# Substitutions in a nanobody against an NTF2 family protein

The target was a nuclear transport factor 2 (NTF2) family protein from Pseudomonadota, possibly a single domain of it. The binding site combined loops around an exposed leucine and a proline-containing stretch with neighbouring strands and the end of a helix. The binder was a 118-residue nanobody, numbered sequentially rather than by an antibody scheme. All structures were modelled, and each effect came from comparing predicted interfaces rather than from measurement.

Target sequence: MQIQNHSDAVLIRTARAAQTAAIATGDFQAVASFWTEDITVRRALGQAVQGVKEALAALQPDDASVVPLVYQRETESVDVSADGLLAFEVGRWVGHPGEVQASPVIGGRYAAQWVKQDGRWRIRAEIFVALGKT

Starting nanobody: QVQLQESGGGLVQAGGSLRLSCAASGYSVSLMYMGWYRQAPGKEREFVAAIFSGGRTDYADSVKGRFTISRDNAKNTVYLQMNSLKPEDTAVYYCAAIKIGKPSYIYWGQGTQVTVSS

Here is the predicted structure of the unmutated complex.
């Protein structure tokens, strides 16, 4: 019976939405709680990052005199593995100048691998591509 | 600090051409995402064209085949060649730069007016 796959897909969509909201409000402790310790990210606009520290640095503003990009992500699909331990997410993303109420200036698509650890879904890997338009 | 200065806007007849320039200072255009955006009266700012640090370009569907983005690293300048202009292209055109880092930051120019008369 595949009812667990449907439920896991909903949990992953919910987790992505929760992380997206945490990014928008600058709650970076919450953002990091959705990653595995060994998170890897192939960024659309920069060098790859590895580990929670580097992944946070790519999102966390450190200069209030300049406008950061603030990312918003939305899940399009989730496929859960037969054993319920891995999942593949595809979605779209946009970057806002400064805050999510501002019009996006860049966007594209992403893919992610999620893993289930101790009954909780966490992101192990992400790949982002910029397509220019939002 | 990155600073951007647009130039080359003006009044042109439909079917005509203009070339916009965006001179950057404070950082190399070859290390940034450089983009052109436009805002017409009553509309939101919209994407027009971009050139990524590696040289890949992207265009809005409405301008593909008519507009070309390019850069001259020696002059630290990005250009938008606009051909076959239509009245719908009338807008203030803005240059933007994303300085790639941890995190990335965005900088804007002041804008240059393009007016296409029918």
């Amino acid at each position: 019976m595949q009812i667990q796959n449907h439920s896991d897909a909903v949990l992953i969509r919910t987790a992505r939405a929760a992380q997206t909201a945490a990014i928008a409000t600058g709650d970076f402790q919450a953002v990091a709680s959705f990653w595995t310790e060994d998170i890897t990210v192939r960024r659309a606009l920069g060098q790859a990052v590895q580990g929670v520290k580097e992944a946070l640095a790519a999102l966390q503003p450190d200069d209030a005199s300049v406008v950061p990009l603030v990312y918003q992500r939305e899940t399009e699909s989730v496929d859960v593995s037969a054993d319920g331990l891995l999942a593949f997410e595809v979605g779209r993303w946009v970057g806002h100048p400064g805050e999510v109420q501002a019009s996006p200036v860049i966007g594209g698509r992403y893919a992610a691998q999620w893993v289930k650890q101790d009954g909780r879904w966490r992101i192990r890997a992400e790949i982002f591509v910029a397509l220019g338009k939002t | 600090q990155v600073q951007l200065q647009e130039s080359g806007g003006g009044l042109v007849q439909a079917g005509g051409s203009l070339r916009l320039s965006c001179a950057a200072s404070g950082y190399s255009v070859s290390l940034m995402y450089m983009g052109w955006y436009r805002q017409a009266p009553g509309k939101e700012r919209e994407f027009v064209a971009a050139i990524f640090s590696g040289g890949r370009t992207d265009y809005a569907d409405s301008v593909k085949g008519r507009f070309t983005i390019s850069r001259d690293n020696a002059k630290n300048t990005v250009y938008l060649q606009m051909n076959s202009l239509k009245p719908e292209d009338t807008a203030v055109y803005y240059c933007a730069a994303i300085k790639i880092g941890k995190p990335s930051y965005i900088y804007w120019g002041q804008g240059t007016q393009v007016t296409v008369s029918s």

In the starting model, CDR3 lay along target residues 57–69 and also reached target R43 and L45, while framework residues met target S103, V105, G132 and K133. Each step modified the reference, meaning the best design up to that point.

## Step 1: R56G and I100S

Binder R56 in CDR2 hydrogen-bonded to the backbone of target A130, and binder I100 in CDR3 lay against target L45. Predicted binding improved under R56G and I100S, and the variant became the reference.

G56 made no stable contact, and binder K102 lost touch with target A58. S100 stayed against L45 and added a hydrogen bond to its backbone. A small polar residue may have suited this loop, but neither substitution could be credited alone.

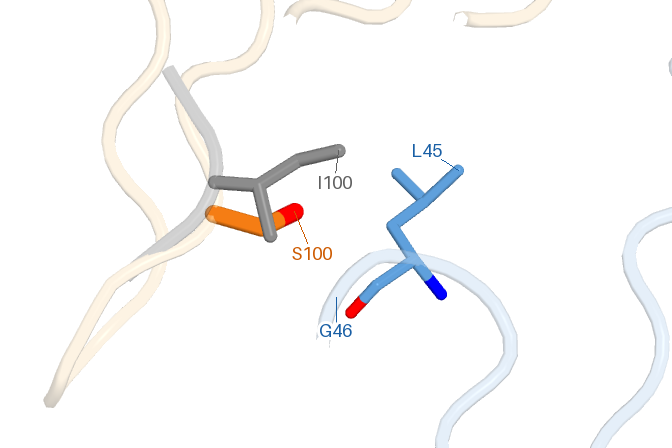
Binder I100S beside target L45 and G46, with the old side chain in gray, the new one in orange and target residues in blue. Each close-up shows one of several predicted models, with close polar atoms joined by dashes; only those that persist from model to model count as bonds in the text.

## Step 2: I106K

Binder I106 in CDR3 formed a backbone hydrogen bond with target V67 and nestled among target V67, L69, P97 and V105. The I106K variant was predicted to bind far less avidly than the reference and was dropped.

No reliable binding pose emerged. Placing a charged amine among four nonpolar residues was probably too costly.

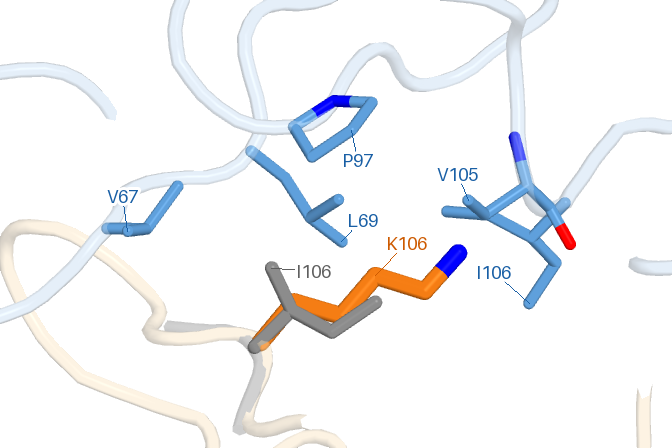
Binder I106K laid onto the earlier design's pose, with target V67, L69, P97, V105 and I106.

## Step 3: Y59D

Binder Y59 in CDR2 only grazed target K133. Y59D did not appreciably move predicted binding, and the reference was kept.

D59 was equally marginal in its contact with K133. The position apparently lay too far out for an acid to form a useful charge pair.

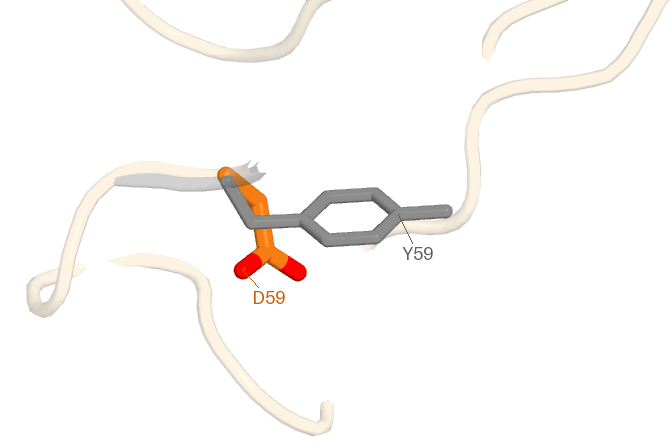
Binder Y59D, with no target residue near enough to be drawn.

## Step 4: F52M and S104T

Binder F52 in CDR2 rested on target L45 and A130, while binder S104 in CDR3 shared a backbone hydrogen bond with target L69. Introduced together, F52M and S104T conserved the predicted affinity, and neither was adopted.

M52 had no persistent contact. T104 kept the backbone bond and added packing against L69, and binder K102 regained target A58. Losses and gains may have cancelled, or both substitutions may have mattered little.

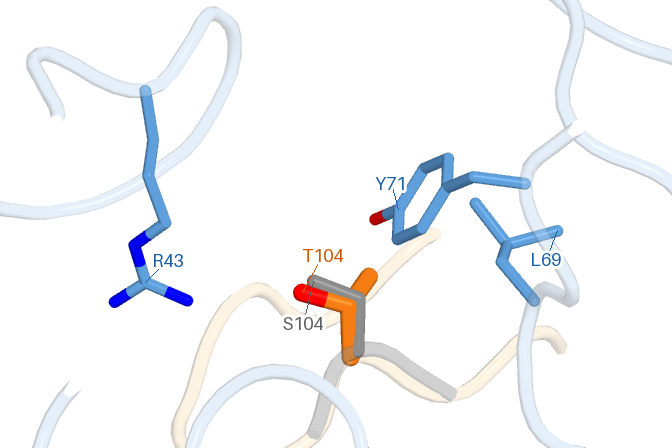
Binder S104T with target R43, L69 and Y71.

## Step 5: S104D

Binder S104 engaged the target only through its backbone bond to L69. Carrying S104D, the binder was predicted to bind better, and it became the reference.

D104 preserved that bond, packed against target L69 and Y71, hydrogen-bonded to Y71 and formed a salt bridge with target R43. Binder K102 also touched target A58 again. The carboxylate probably helped by reaching an arginine and a tyrosine that serine had left unused.

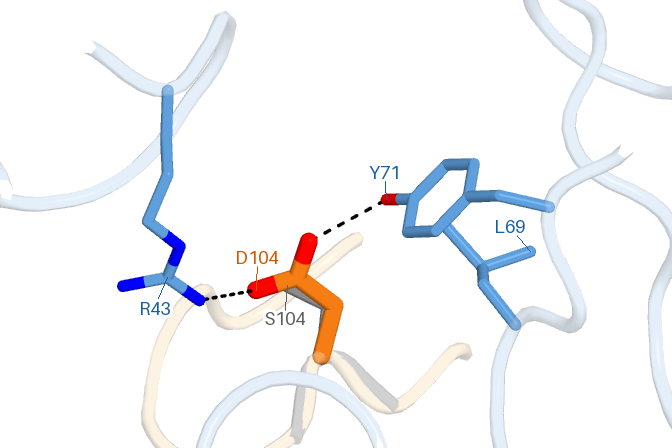
Binder S104D with target R43, L69 and Y71.

## Step 6: I98L and D104Q

Binder I98 in CDR3 sat among target L45, L69 and I106, and binder D104 engaged target R43, L69 and Y71. I98L with D104Q rendered the binder much less potent in the prediction, and the pair was discarded.

The complex could not be modelled with confidence. Leucine shifted the side-chain branch within a hydrophobic cluster, while glutamine added length and removed the charge facing R43. Either could have been responsible.

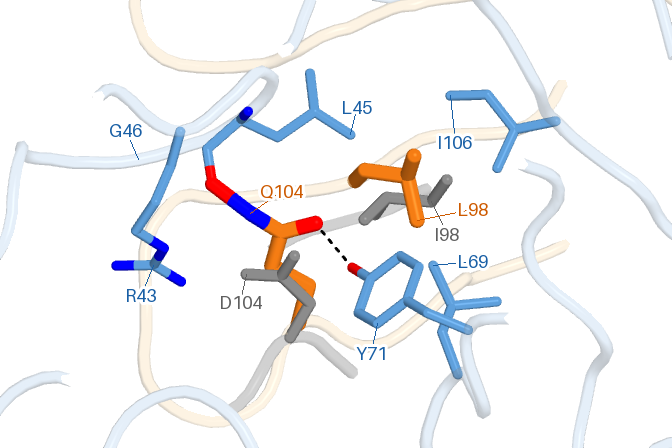
Binder D104Q and I98L with target R43, L45, G46, L69, Y71 and I106.

## Step 7: S100F

Binder S100 touched target L45 and hydrogen-bonded to its backbone. Predicted binding was severely impaired under S100F, so serine stayed.

F100 lay against target L45 and G46 without the hydrogen bond. Binder Y33 and F52 both lost contact with L45, and binder D104 no longer packed against target L69. The bulky ring probably pushed the surrounding interface out of place.

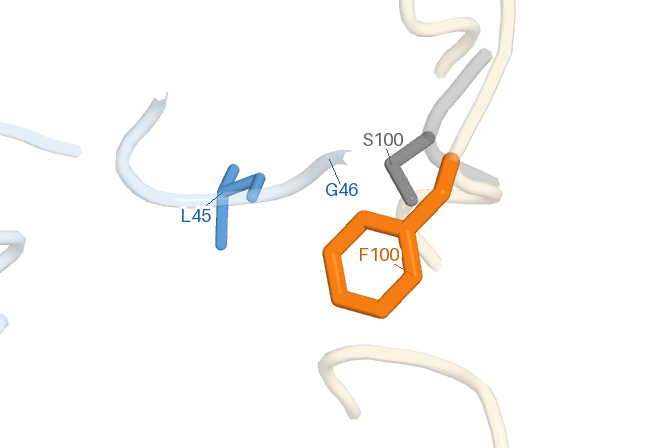
Binder S100F with target L45 and G46.

## Step 8: I98R

Binder I98 bridged the nonpolar side chains of target L45, L69 and I106. The I98R variant was expected to bind far less avidly than the reference and was rejected.

It gave no dependable pose. A long, charged side chain was probably incompatible with this hydrophobic cluster, especially with the positive charge of target R43 in the same region.

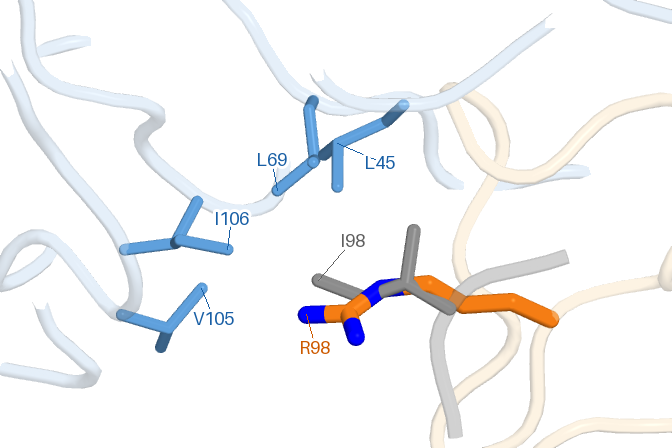
Binder I98R with target L45, L69, V105 and I106.

## Step 9: K102N

Binder K102 in CDR3 leaned on the target helix at A57 and A58. K102N impaired predicted binding and was not carried forward.

N102 reached only A57, and a new hydrogen bond from binder S100 to the backbone of target G46 did not compensate. Lysine's long aliphatic stem may have covered the helix better, although a role for its charge could not be excluded.

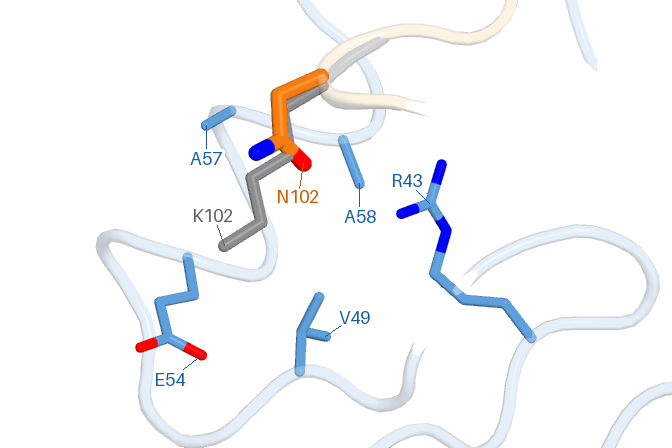
Binder K102N with target R43, V49, E54, A57 and A58.

## Step 10: G101N and I106L

Binder G101 in CDR3 hydrogen-bonded through its backbone to target R43, and binder I106 occupied the patch formed by target V67, L69, P97 and V105. Together, G101N and I106L greatly compromised the predicted affinity, leaving the reference unchanged.

No convincing pose was obtained. Asparagine may have crowded or constrained the loop, and leucine may have fitted the patch poorly, but their effects could not be separated.

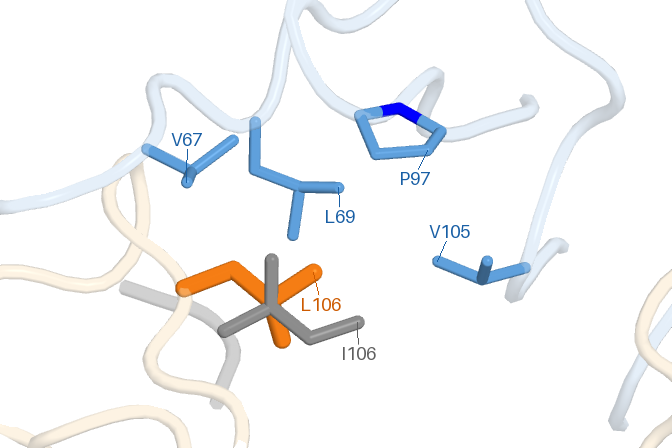
Binder I106L with target V67, L69, P97 and V105.

## Step 11: Y105K

Binder Y105 in CDR3 hydrogen-bonded to target D62 and to the backbones of D62 and D63, and lay across target V66, V67 and P68. Carrying Y105K, the binder was predicted to bind far worse than the reference, so tyrosine was retained.

K105 bonded to the D63 backbone and touched D63 and V66, but lost D62, V67 and P68. Despite its two aspartates, this target loop seemed to need a flat ring with a hydroxyl more than a positive charge.

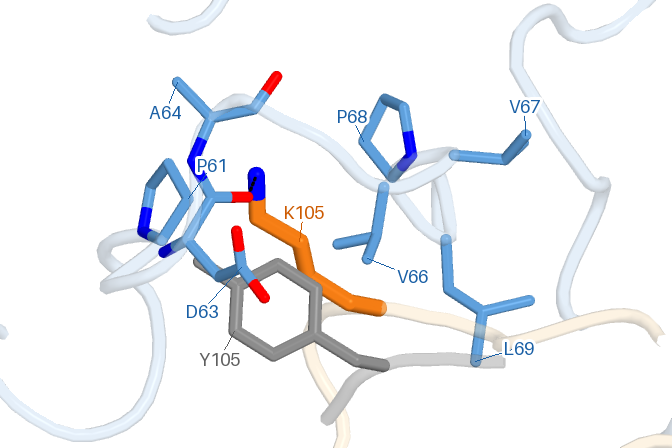
Binder Y105K with target P61, D63, A64, V66, V67, P68 and L69.

## Step 12: G101Y

Binder G101 contacted target R43 through a backbone hydrogen bond. G101Y rendered the modelled binder far less potent and was set aside.

The binding pose became uncertain. Here the substitution stood alone, suggesting that the position needed either the close approach or the backbone flexibility that glycine allows.

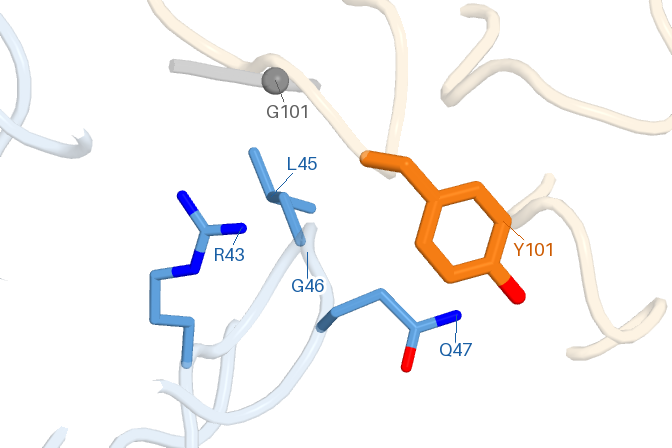
Binder G101Y with target R43, L45, G46 and Q47.

## Step 13: P103I

Binder P103 in CDR3 rested against target L59, Q60 and P61. Predicted binding improved under P103I, which entered the reference.

I103 contacted target A58, Q60 and P61. Binder K102 exchanged its contact with A58 for a backbone hydrogen bond to target R43, and binder Y105 gained packing against target D63. Binder S100 lost its hydrogen bond to target L45. Removing proline's ring constraint may have let CDR3 settle differently while keeping a nonpolar side chain against the target.

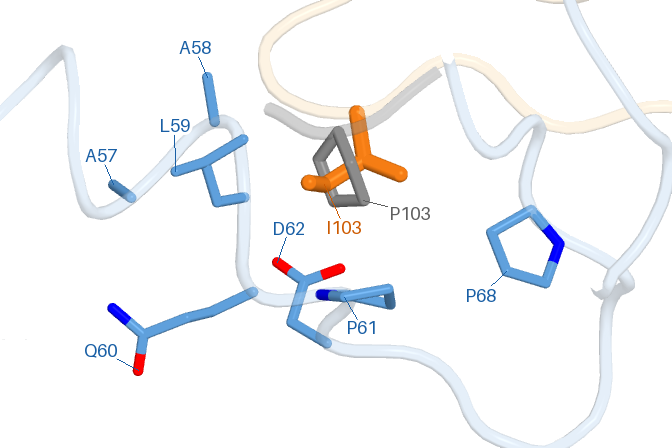
Binder P103I with target A57, A58, L59, Q60, P61, D62 and P68.

## Step 14: D104N and I106F

Binder D104 now engaged target L69 and Y71 without a steady salt bridge to R43, and binder I106 still contacted target V67, L69, P97 and V105. The D104N/I106F variant was predicted to bind much less avidly than the reference and was dropped.

N104 kept the hydrogen bonds to L69 and Y71 and added one to the backbone of target L45, but its packing shifted from L69 and Y71 to L45. F106 retained the backbone bond to V67 but no longer packed against it. Binder Y105 lost packing with target D63, while binder F47 and I103 gained target K133 and D62, respectively. The lost charge, the larger ring or both may have disturbed the fit.

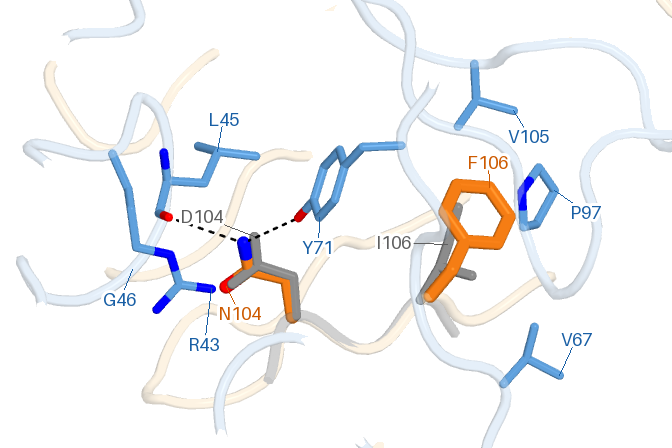
Binder D104N and I106F with target R43, L45, G46, V67, Y71, P97 and V105.

## Step 15: S100E and D104E

Binder S100 touched target L45, and binder D104 packed against and hydrogen-bonded to target L69 and Y71. S100E with D104E weakened predicted binding, and both were discarded.

E100 remained against L45. E104 kept the aspartate's contacts, formed a salt bridge with target R43, and both touched target G46 and bonded to its backbone. These richer contacts did not explain the decline, which could have come from either longer side chain.

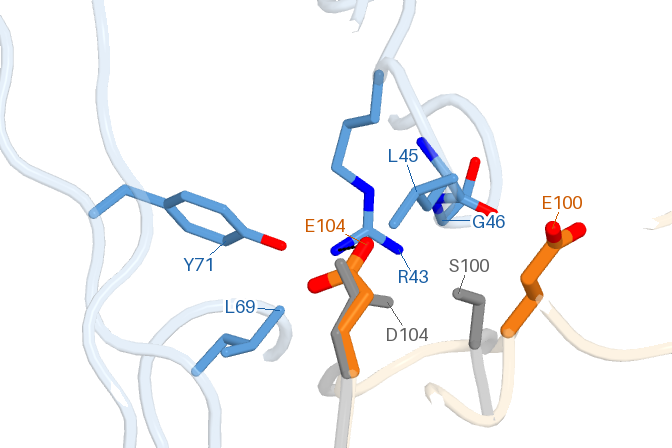
Binder D104E and S100E with target R43, L45, G46, L69 and Y71.

## Step 16: S100R

Target L45 was the only partner of binder S100. Introduced into the binder, S100R compromised the predicted affinity and was not kept.

R100 touched L45 and hydrogen-bonded to its backbone, and binder D104 gained a bond to the backbone of target G46. The contacts thus offered no explanation, although arginine's size or charge may have outweighed the extra bonds.

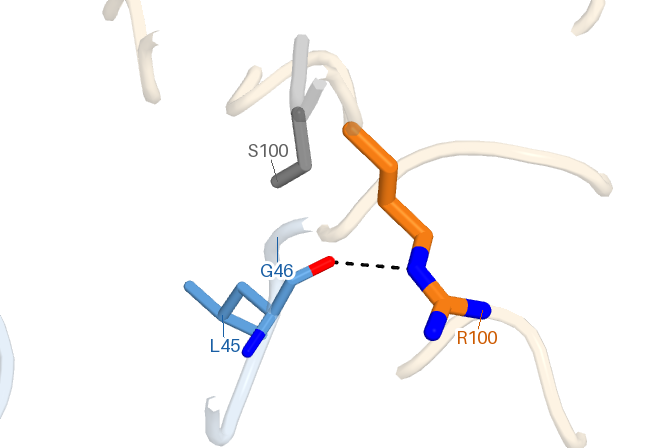
Binder S100R with target L45 and G46.

## Step 17: Y33V

Binder Y33 in CDR1 rested against target I106. Carrying Y33V, the binder was expected to bind worse than the reference, and tyrosine stayed.

V33 lost that contact and only brushed target L45, while binder F52 and I98 both lost contact with L45. The aromatic ring probably reached the target and also supported the neighbouring hydrophobic packing.

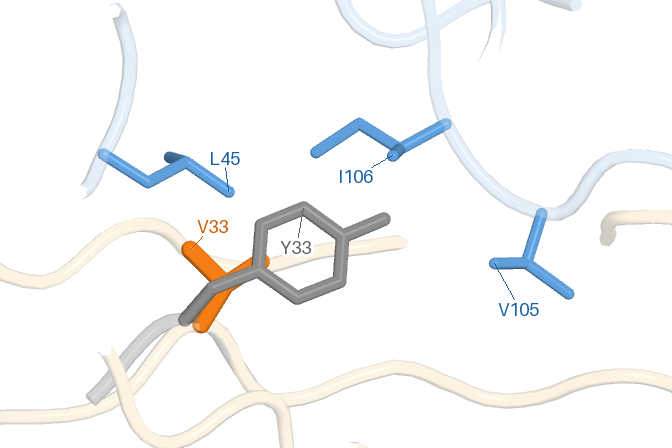
Binder Y33V with target L45, V105 and I106.

## Step 18: S100V

Binder S100 lay against target L45. S100V rendered the binder less potent in the prediction and was not adopted.

V100 touched both L45 and target G46, so lost contact was not the cause. Every replacement tried for this serine was larger, suggesting that space beside the target loop was limited.

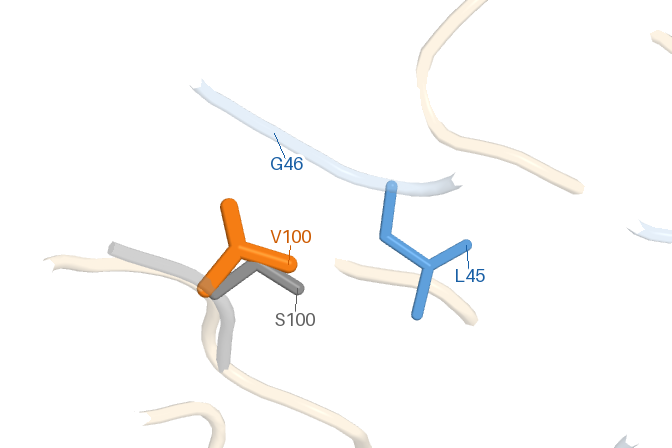
Binder S100V with target L45 and G46.

## The resulting design

The best design was that of step 13, carrying R56G, I100S, P103I and S104D. It was predicted to bind far better than the starting nanobody, with a confidently modelled interface.

Final nanobody: QVQLQESGGGLVQAGGSLRLSCAASGYSVSLMYMGWYRQAPGKEREFVAAIFSGGGTDYADSVKGRFTISRDNAKNTVYLQMNSLKPEDTAVYYCAAIKSGKIDYIYWGQGTQVTVSS

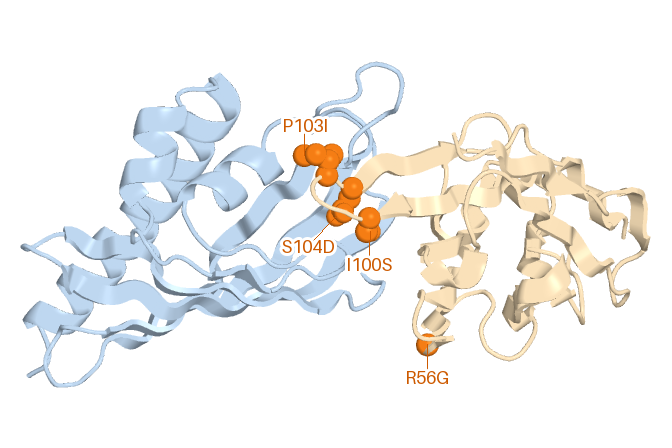
The final complex, with the target in pale blue, the binder in pale orange and side chains that differ from the start as orange spheres.

## What the predictions favored

The predictions favored an interface carried by CDR3, with binder I98 and I106 as hydrophobic anchors. The first met target L45, L69 and I106, and the second target V67, L69, P97 and V105. A positive charge at either position was highly unfavorable, and other nonpolar residues, tested only in paired substitutions, brought no benefit. Tyrosine was preferred at binder 105, across the target loop from D62 to P68, and at binder 33, against target I106.

Near target R43 and L45, the models favored small residues: serine at binder 100 and glycine at 101. They also preferred lysine to asparagine at 102, isoleucine to proline at 103, and aspartate to serine at 104, facing target L69 and Y71. Binder Y37, E44, Y107 and W108 made further contacts but were never varied.

The main changes to avoid, by these predictions, were charge in the hydrophobic anchors, bulk at binder 100 or 101, and loss of the aromatic ring at 33 or 105.